# Sequence edits in a minibinder against an AraC-family transcriptional regulator

The target is a transcriptional regulator of the AraC family from unclassified Pseudomonas.

Target sequence: MDTGNAQSDLPAIRLSAWQLCRAKQLIEAHLDEPLSIAWLARECSLSRCHFSCAFHGSTGVSPHQWLTRARLARARNLLLAGNSVAAVACACGFNDQAHFARVFSRWQGLAPSRWRSAQQLDG

Starting design of the binder: SMSLAEQLEEILKREGPVASQIGVSFMKKHQAGEATPKDFARLRRFLLKMKKHVKIPDELIEEVLK

Predicted starting complex, target first:
């Protein structure tokens, strides 16, 4: 049901199903390294501005927010698998452990090692 | 005496399975002659980030990536 509520004010711009699938695949394949939004847009045959607007129109979040969410999802899995916080930060594309810890804490509510401990209390 | 590649793998093993697998996966490609410049760049970037937190000698990094 289309409510007509266009809070994004960009209902006319969406990625095609192919472009959205491709963008998500490219993001997932590049979590461990710097990822240029401009490069991602060109892989979808779009300018950076057009891609960012269309990605938001399709997903509800910016490409950067999507990338951060994807990196943190991988980070949670890697923390639970017994990797050091340093290794997790590096494998998920963060510049260093301190930066990773700040981003992780902001999104998850706890520092990485404390978050891992809290998840394993039933253990 | 361990090779430089083996020394690096032992260092990464202490950091957990993801670091260990990154090293092993690269070495398999390298031995098969299938490692691309992108594979080398990815490993170099990973090791330089890890070096900020784990002692990895610079000569070890340079020798593995030759």

The structures and the changes in binding described here are all computed by a model; none of them has been measured.

## 1. Lys49 to Val and His53 to Trp

The first mutant carries two edits in helix 3 of the starting design, which serves as the template: Lys49 to Val and His53 to Trp. The predicted effect is neutral, and the template stays as it is. In the template, Lys49 lies against the target's Cys90, while His53 packs on Ala86, Asp96 and Gln97 and its side chain hydrogen-bonds to the backbone of Gln97. Val49 keeps Cys90 and adds target Asn95. Trp53 keeps the packing but loses the hydrogen bond. Nearby, binder Arg45 gives up its salt bridge with target Glu33 for hydrogen bonds to Asn95 and to the backbone of Asp32 and Phe94. The gains and losses probably offset each other.

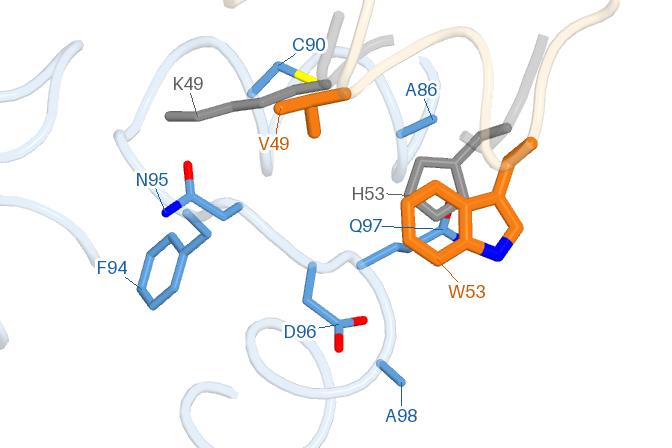
Close-up of His53 to Trp and Lys49 to Val, with the old side chains in gray, the new ones in orange and target residues Ala86, Cys90, Phe94, Asn95, Asp96, Gln97 and Ala98 in blue. The close-ups each come from a single predicted structure, whose polar contacts are dashed; a bond that most other predictions lack is treated as absent in the text.

## 2. Pro17 to Leu, Arg45 to Glu and Lys49 to Glu

This mutant combines Pro17 to Leu, at the start of helix 2, with Arg45 to Glu and Lys49 to Glu in helix 3. The predicted effect is strongly negative, so the template is kept. There, Pro17 packs on target Asn83, Arg45 forms a salt bridge with Glu33 and rests on Pro34, and Lys49 covers Cys90. With the edits in place, the model finds no binding arrangement it can trust. A likely contributor is charge: Glu45 puts a negative group where a positive one had faced the target's acidic Glu33. The share of each edit remains unknown.

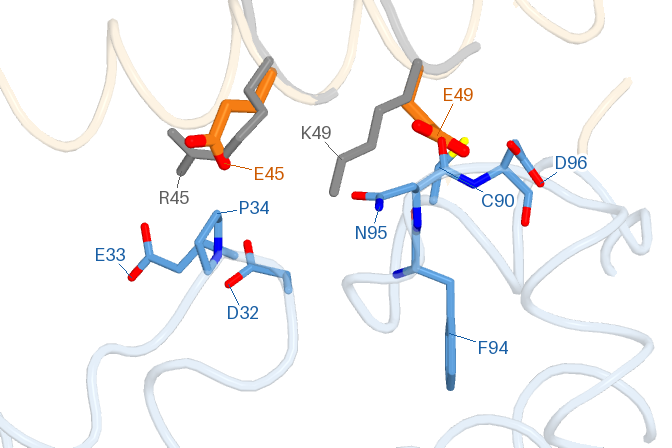
Close-up of Arg45 to Glu and Lys49 to Glu, laid onto the template's pose, with target residues Asp32, Glu33, Pro34, Cys90, Phe94, Asn95 and Asp96.

## 3. Val18 to Thr, Ala19 to Tyr and Lys49 to Thr

Two neighbours in helix 2 change here, Val18 to Thr and Ala19 to Tyr, together with Lys49 to Thr in helix 3. For this combination the predicted effect is strongly negative, and the template carries on unchanged. Val18 sits among target Leu78, Asn83 and Ala91, and its backbone hydrogen-bonds to Asn83. Ala19 makes only slight contact with Asn83 and Ala87, and Lys49 packs on Cys90. None of the replacements can be placed reliably. Tyr19 may be the main burden, since it is far larger than the Ala it replaces so close to the target, but the three edits are not separated.

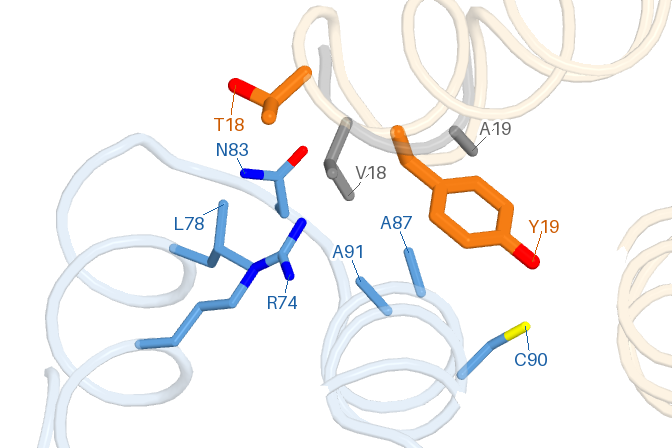
Close-up of Val18 to Thr and Ala19 to Tyr, with target residues Arg74, Leu78, Asn83, Ala87, Cys90 and Ala91.

## 4. Gly16 to His and Met50 to Tyr

The edits are Gly16 to His, in the loop between helices 1 and 2, and Met50 to Tyr in helix 3. The mutant fares much worse than the template: the predicted effect is strongly negative, and neither edit is kept. Gly16 lies close to target Gly82 and Asn83 with little real contact, whereas Met50 packs on Ala87 and Cys90. The model offers no dependable position for His16 or Tyr50. Both new side chains are bulkier or more rigid than the old ones, which may spoil a close fit, though either edit could be the cause.

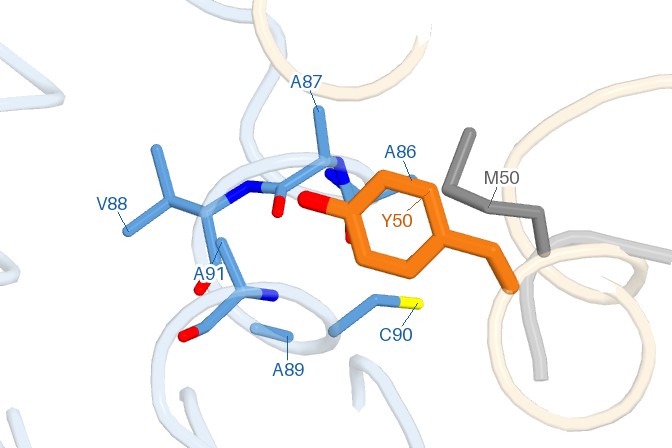
Close-up of Met50 to Tyr, laid onto the template's pose, with target residues Ala86, Ala87, Val88, Ala89, Cys90 and Ala91.

## 5. Glu15 to Val and Arg42 to Glu

Here Glu15, at the end of helix 1, becomes Val, and Arg42 in helix 3 becomes Glu. The predicted effect is again strongly negative, leaving the template in place. Glu15 holds target Ser84 twice, once backbone to backbone and once through its side chain. Arg42 forms salt bridges with Asp32 and Glu33, and its side chain also hydrogen-bonds to the backbone of Ala29. The mutant's interface cannot be modelled with confidence. Glu42 would set a negative charge against two acidic target residues, a plausible source of repulsion, but the loss of Glu15 may matter as well.

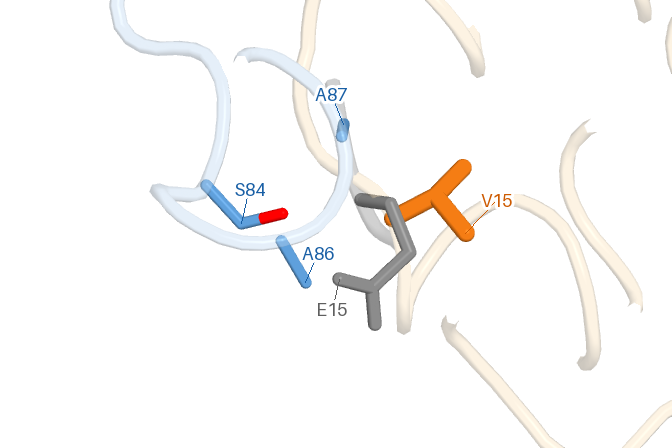
Close-up of Glu15 to Val, with target residues Ser84, Ala86 and Ala87.

## 6. Glu10 to Ala, Gln31 to Lys and Lys38 to Arg

Three edits are made together: Glu10 to Ala in helix 1, Gln31 to Lys in helix 2 and Lys38 to Arg in helix 3. The predicted effect is positive, and the mutant becomes the new template with all three edits. None of the original residues holds a steady contact with the target, and Ala10 and Lys31 do not gain one. Arg38 does: it forms a salt bridge with target Glu33, packs on His30 and hydrogen-bonds through its side chain to His30 and to the backbone of Ala29. Lys49 also gains a side-chain hydrogen bond to the backbone of Phe94. The new contacts of Arg38 probably account for much of the gain, although the other two edits are not ruled out.

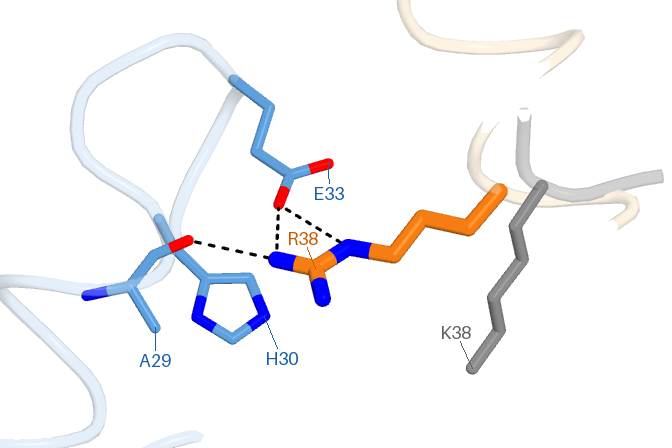
Close-up of Lys38 to Arg, with target residues Ala29, His30 and Glu33.

## 7. Glu34 to Thr and Leu48 to Glu

This mutant changes Glu34 to Thr, in the loop before helix 3, and Leu48 to Glu within that helix. The predicted effect is positive, so both edits enter the template. Neither position holds a steady contact with the target, before or after the change. The contacts therefore do not explain the gain, and nothing shows which edit brings it.

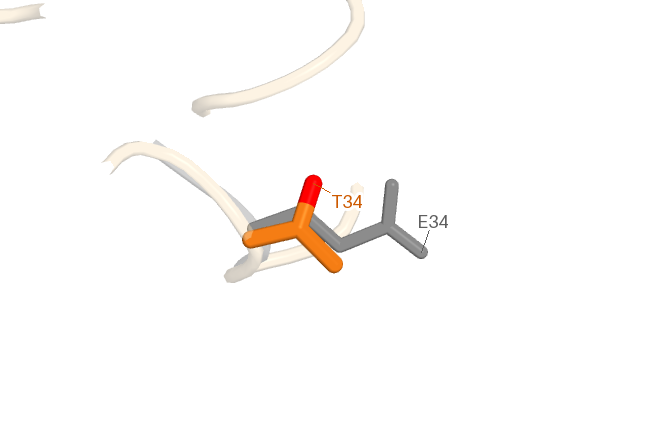
Close-up of Glu34 to Thr, where no target residue is close enough to be drawn.

## 8. Ala19 to Leu, Arg38 to Ala and Lys52 to Gln

The edits are Ala19 to Leu in helix 2, with Arg38 to Ala and Lys52 to Gln in helix 3. Together they have a strongly negative predicted effect, and the template is retained. Arg38 brings its salt bridge with Glu33 and its contacts with His30 and Ala29; the side chain of Lys52 hydrogen-bonds to the backbone of target Asn95; Ala19 only grazes Asn83 and Ala87. No replacement has a position the model can vouch for. Ala38 has neither the charge nor the length to stand in for Arg, which likely costs something, but the other two edits may contribute.

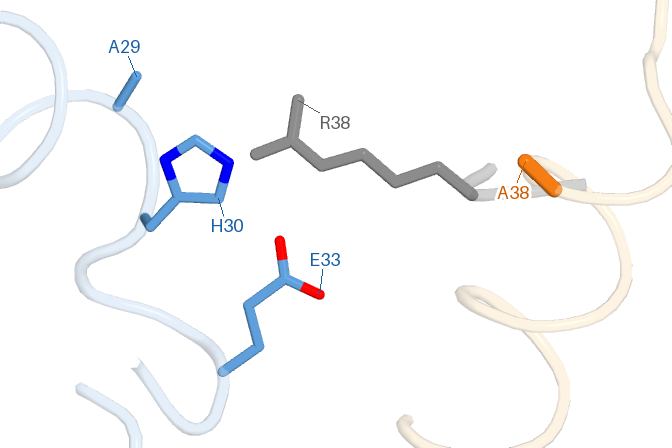
Close-up of Arg38 to Ala, with target residues Ala29, His30 and Glu33.

## 9. Ile22 to Trp, Lys49 to Gln and Lys52 to Asp

Ile22 in helix 2 becomes Trp, while Lys49 and Lys52 in helix 3 become Gln and Asp. The predicted effect is strongly negative, and the template stands. Ile22 has only a light touch on target Ala91. Lys49 packs on Cys90 and hydrogen-bonds to the backbone of Phe94, and Lys52 does the same to the backbone of Asn95. The modelled complex loses its definition once all three change. Trp is much larger than Ile, and may be too large for a spot this near the target; the two lost lysines are equally open to suspicion.

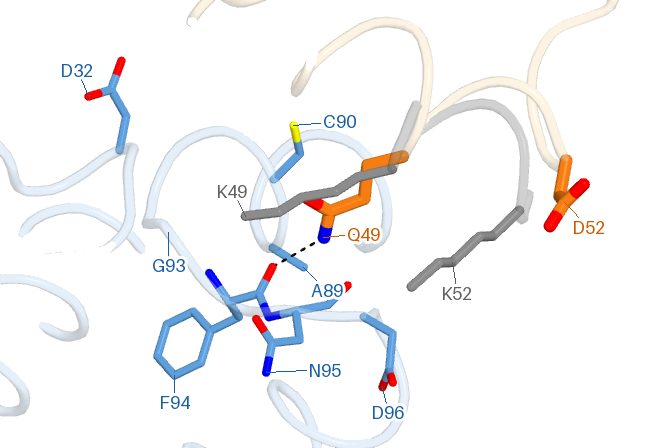
Close-up of Lys49 to Gln and Lys52 to Asp, with target residues Asp32, Ala89, Cys90, Gly93, Phe94, Asn95 and Asp96.

## 10. Met2 to Pro and Arg38 to Ser

This mutant pairs Met2 to Pro, in the loop at the start of the chain, with Arg38 to Ser. The predicted effect is negative, plainly but not drastically, and the template is unchanged. Position 2 has no steady target contact with either residue. Ser38, by contrast, loses everything Arg38 had: the salt bridge with Glu33, the packing on His30 and the hydrogen bonds to His30 and the backbone of Ala29. Lys49 meanwhile shifts its hydrogen bond from the backbone of Phe94 to that of Cys90. Ser is short and uncharged, so the loss at position 38 is the likeliest reason. The rest of the interface is still modelled.

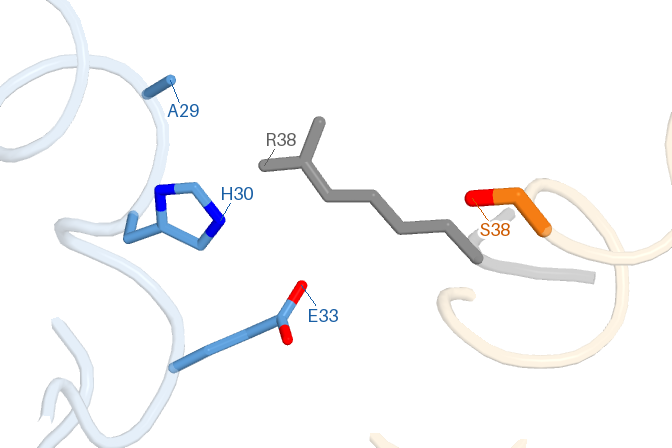
Close-up of Arg38 to Ser, with target residues Ala29, His30 and Glu33.

## 11. Arg38 to Glu, Arg45 to His and Lys49 to Glu

Three basic residues of helix 3 are replaced: Arg38 to Glu, Arg45 to His and Lys49 to Glu. The predicted effect is strongly negative, and the template remains. Arg38 and Arg45 both form salt bridges with target Glu33, with Arg45 also packing on Glu33 and Pro34, while Lys49 reaches Cys90 and the backbone of Phe94. The model cannot settle how this mutant would sit on the target. Swapping positive for negative charge beside Glu33 probably weakens the attraction, but the three edits cannot be told apart.

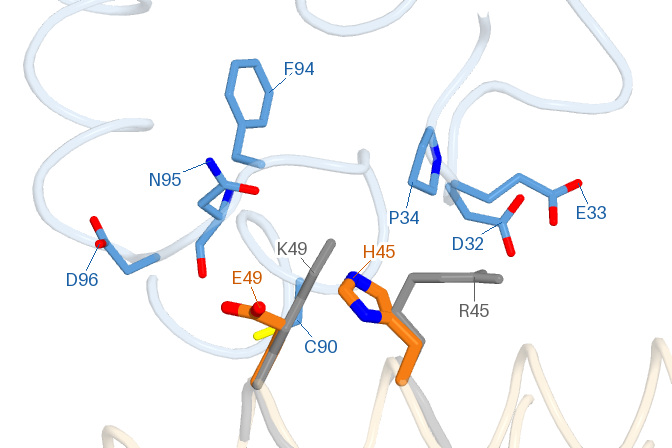
Close-up of Arg45 to His and Lys49 to Glu, laid onto the template's pose, with target residues Asp32, Glu33, Pro34, Cys90, Phe94, Asn95 and Asp96.

## 12. Glu15 to Val and Ile22 to Tyr

Glu15 to Val returns, now alongside Ile22 to Tyr in helix 2. The predicted effect is strongly negative, and both edits are dropped. In the template, Glu15 is hydrogen-bonded to target Ser84 through both backbone and side chain, and Ile22 lies just within reach of Ala91. Neither new residue is placed with any certainty. The side chain of Val cannot form a hydrogen bond, so at least that link to Ser84 is presumably lost. Whether the bulkier Tyr22 does further harm is unclear.

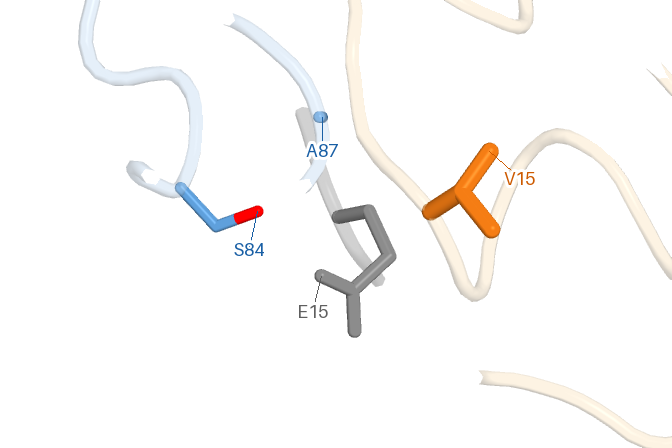
Close-up of Glu15 to Val, with target residues Ser84 and Ala87.

## 13. Glu15 to Lys and Phe46 to Trp

The pair tried here is Glu15 to Lys, at the end of helix 1, and Phe46 to Trp, in helix 3. It does badly: the predicted effect is strongly negative, and the template is kept. Glu15 bonds to target Ser84 as before, and Phe46 packs on Cys90 and Ala91. Neither Lys15 nor Trp46 receives a reliable position. Trp is aromatic like Phe but larger, so it may not fit the same space; the reversed charge at position 15 is an equally open explanation.

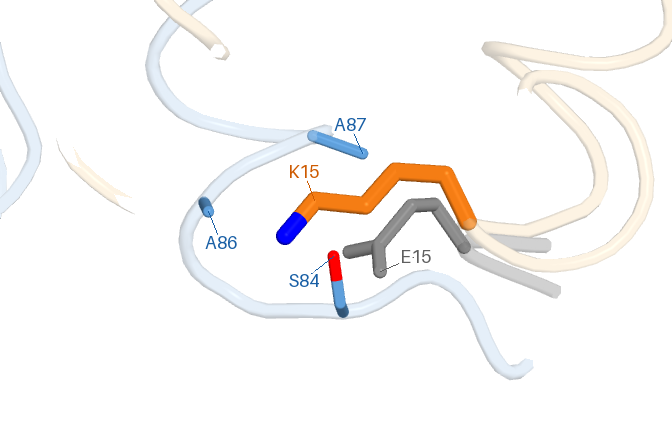
Close-up of Glu15 to Lys, laid onto the template's pose, with target residues Ser84, Ala86 and Ala87.

## 14. Pro17 to Thr and Met50 to Val

Pro17 becomes Thr and Met50 becomes Val. The predicted effect is strongly negative, and the template goes forward without them. Pro17 packs on target Asn83, and Met50 on Ala87 and Cys90. With both replaced, the computed interface is no longer trustworthy. Val is hydrophobic like Met but shorter, and perhaps fills the space against Ala87 and Cys90 less well. The edit at Pro17 could matter just as much.

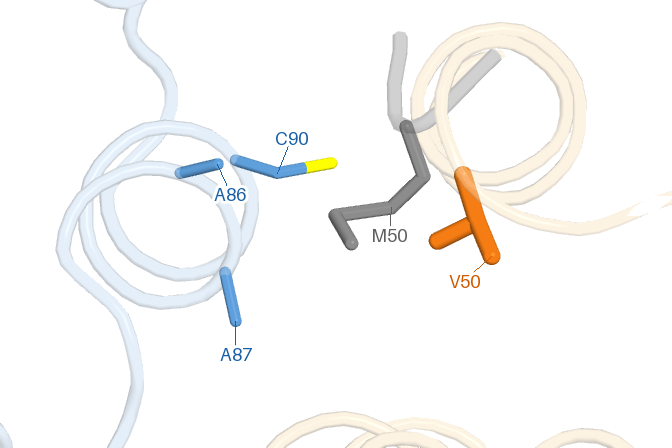
Close-up of Met50 to Val, with target residues Ala86, Ala87 and Cys90.

## 15. Glu15 to Thr and Pro17 to Met

Both edits fall where helix 1 gives way to helix 2: Glu15 to Thr and Pro17 to Met. The predicted effect is strongly negative, and the template holds. Glu15 and Pro17 contact adjacent target residues, Ser84 and Asn83. The model does not recover a credible arrangement for the mutant. Thr is polar, as Glu is, but shorter and uncharged, so polarity alone may not be enough at position 15. The effect of Met17 is not isolated.

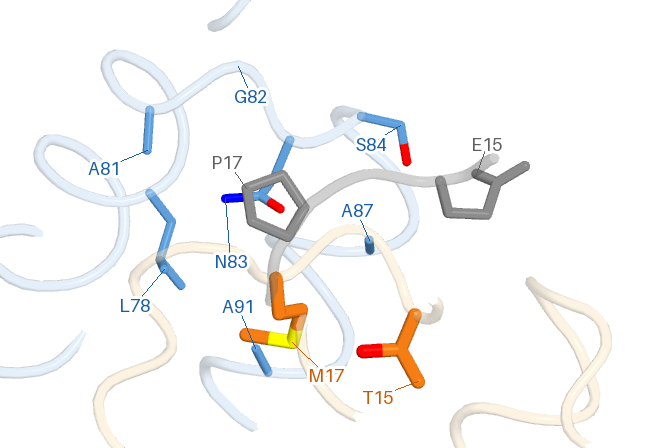
Close-up of Pro17 to Met and Glu15 to Thr, with target residues Leu78, Ala81, Gly82, Asn83, Ser84, Ala87 and Ala91.

## 16. Val18 to Met and Arg45 to Lys

These are two conservative edits, Val18 to Met in helix 2 and Arg45 to Lys in helix 3. Even so, the predicted effect is strongly negative, and the template does not change. Val18 packs among target Leu78, Asn83 and Ala91, with its backbone bonded to Asn83; Arg45 packs on Glu33 and Pro34 and forms a salt bridge with Glu33. Where the new residues would sit is left unresolved. Lys keeps the positive charge, so charge alone does not explain the result. The greater length of Met18 may be part of it.

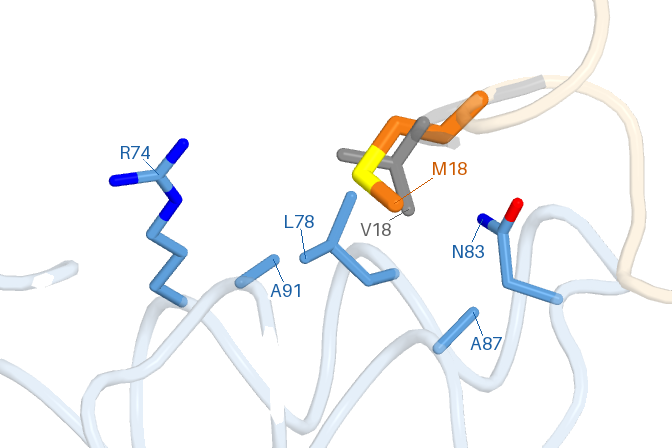
Close-up of Val18 to Met, with target residues Arg74, Leu78, Asn83, Ala87 and Ala91.

## 17. Arg38 to Asn, Arg42 to Trp and Phe46 to Gln

Three helix 3 residues change at once: Arg38 to Asn, Arg42 to Trp and Phe46 to Gln. The predicted effect is strongly negative, and the template is carried on. Arg38 engages target Ala29, His30 and Glu33, Arg42 forms a salt bridge with Asp32, and Phe46 packs on Cys90 and Ala91. The mutant yields no interface worth reading in detail. Two positive charges facing acidic residues disappear, which probably hurts, and polar Gln is a doubtful substitute for Phe.

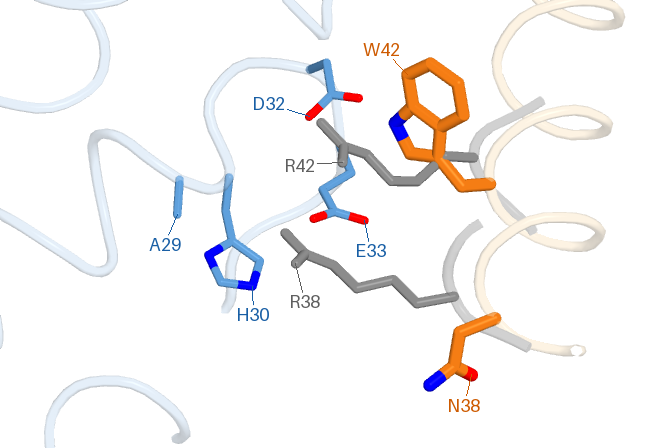
Close-up of Arg42 to Trp and Arg38 to Asn, laid onto the template's pose, with target residues Ala29, His30, Asp32 and Glu33.

## 18. Pro17 to Ile and Arg38 to Leu

This mutant joins Pro17 to Ile with Arg38 to Leu. The predicted effect is strongly negative, and the template survives intact. Pro17 rests on target Asn83; Arg38 supplies the salt bridge with Glu33 and the contacts with His30 and Ala29. Neither replacement is positioned convincingly. Leu38 cannot form a salt bridge, a likely loss. Yet Ser38, which also lacks charge, did less damage, so Ile17 may add to the harm.

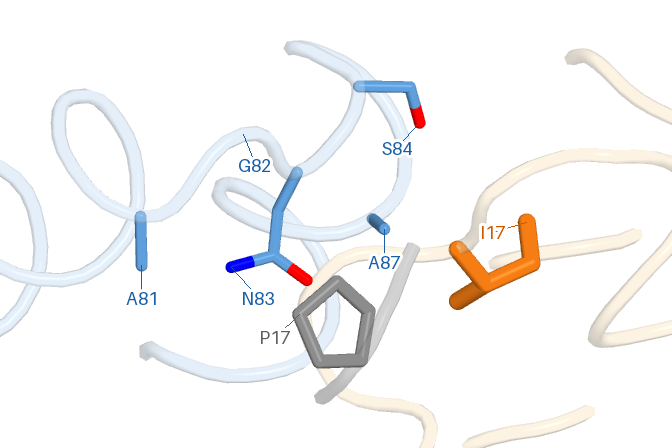
Close-up of Pro17 to Ile, laid onto the template's pose, with target residues Ala81, Gly82, Asn83, Ser84 and Ala87.

## 19. Glu9 to Lys and Ser20 to Leu

The edits are Glu9 to Lys in helix 1 and Ser20 to Leu in helix 2. The predicted effect is positive, and both are accepted into the template. Neither position has a steady contact with the target before or after the change, so the contacts offer no explanation, and the two contributions cannot be separated.

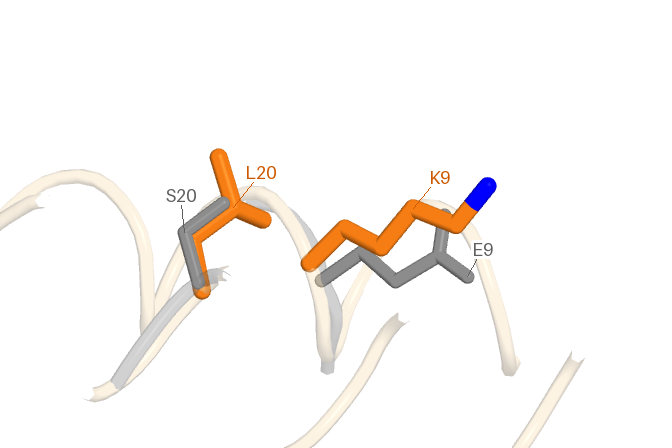
Close-up of Glu9 to Lys and Ser20 to Leu, where no target residue is close enough to be drawn.

## The final design

The best design overall is this last mutant. It combines Glu9 to Lys, Glu10 to Ala, Ser20 to Leu, Gln31 to Lys, Glu34 to Thr, Lys38 to Arg and Leu48 to Glu. Relative to the starting design, the predicted effect is strongly positive, and its interface is modelled with confidence.

Final design: SMSLAEQLKAILKREGPVALQIGVSFMKKHKAGTATPRDFARLRRFLEKMKKHVKIPDELIEEVLK

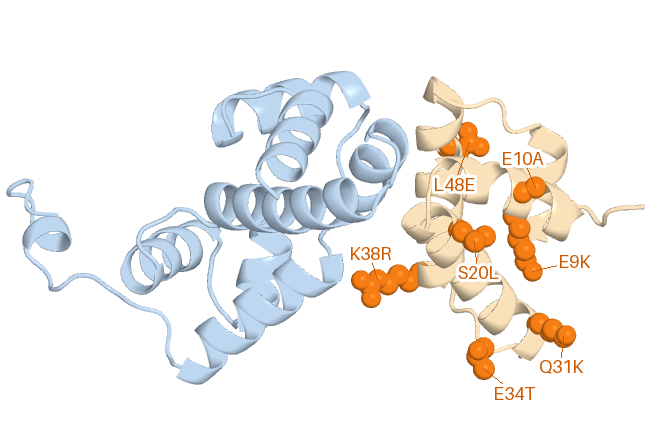
The whole final complex, with the target in pale blue, the binder in pale orange and the side chains that differ from the start as orange spheres.

## What this target wants from a binder

The predictions favor positive charge against the target's acidic stretch at Asp32 and Glu33. Arg38, Arg42 and Arg45 supply it, and acidic residues there are best avoided. The evidence is clearest at position 38, where Arg arrives with a gain and Ser brings a loss, while the partner edit at position 2 touches nothing.

Around target Leu78, Ala87, Cys90 and Ala91, the predictions favor the hydrophobic side chains already present: Val18, Phe46 and Met50. Larger, smaller and more polar substitutes all appear in failed mutants, but always with other edits, so no single swap is proven harmful. Bulk at Gly16, Ala19 and Ile22 is suspect on the same terms.

At target Asn83 and Ser84, Pro17 and Glu15 are best kept, since every mutant that changes either one is predicted to do much worse, though never from that edit alone. Near Asn95, Lys52 looks worth keeping, with the same doubt. Positions 49 and 53 seem more forgiving, as Val49 and Trp53 together are neutral, but Glu, Gln or Thr at 49 occurs only in failed combinations.

Finally, some predicted gains come with edits that never touch the target, at positions 9 and 20 and at 34 and 48. Such positions merit testing, even though the contacts cannot say why they help.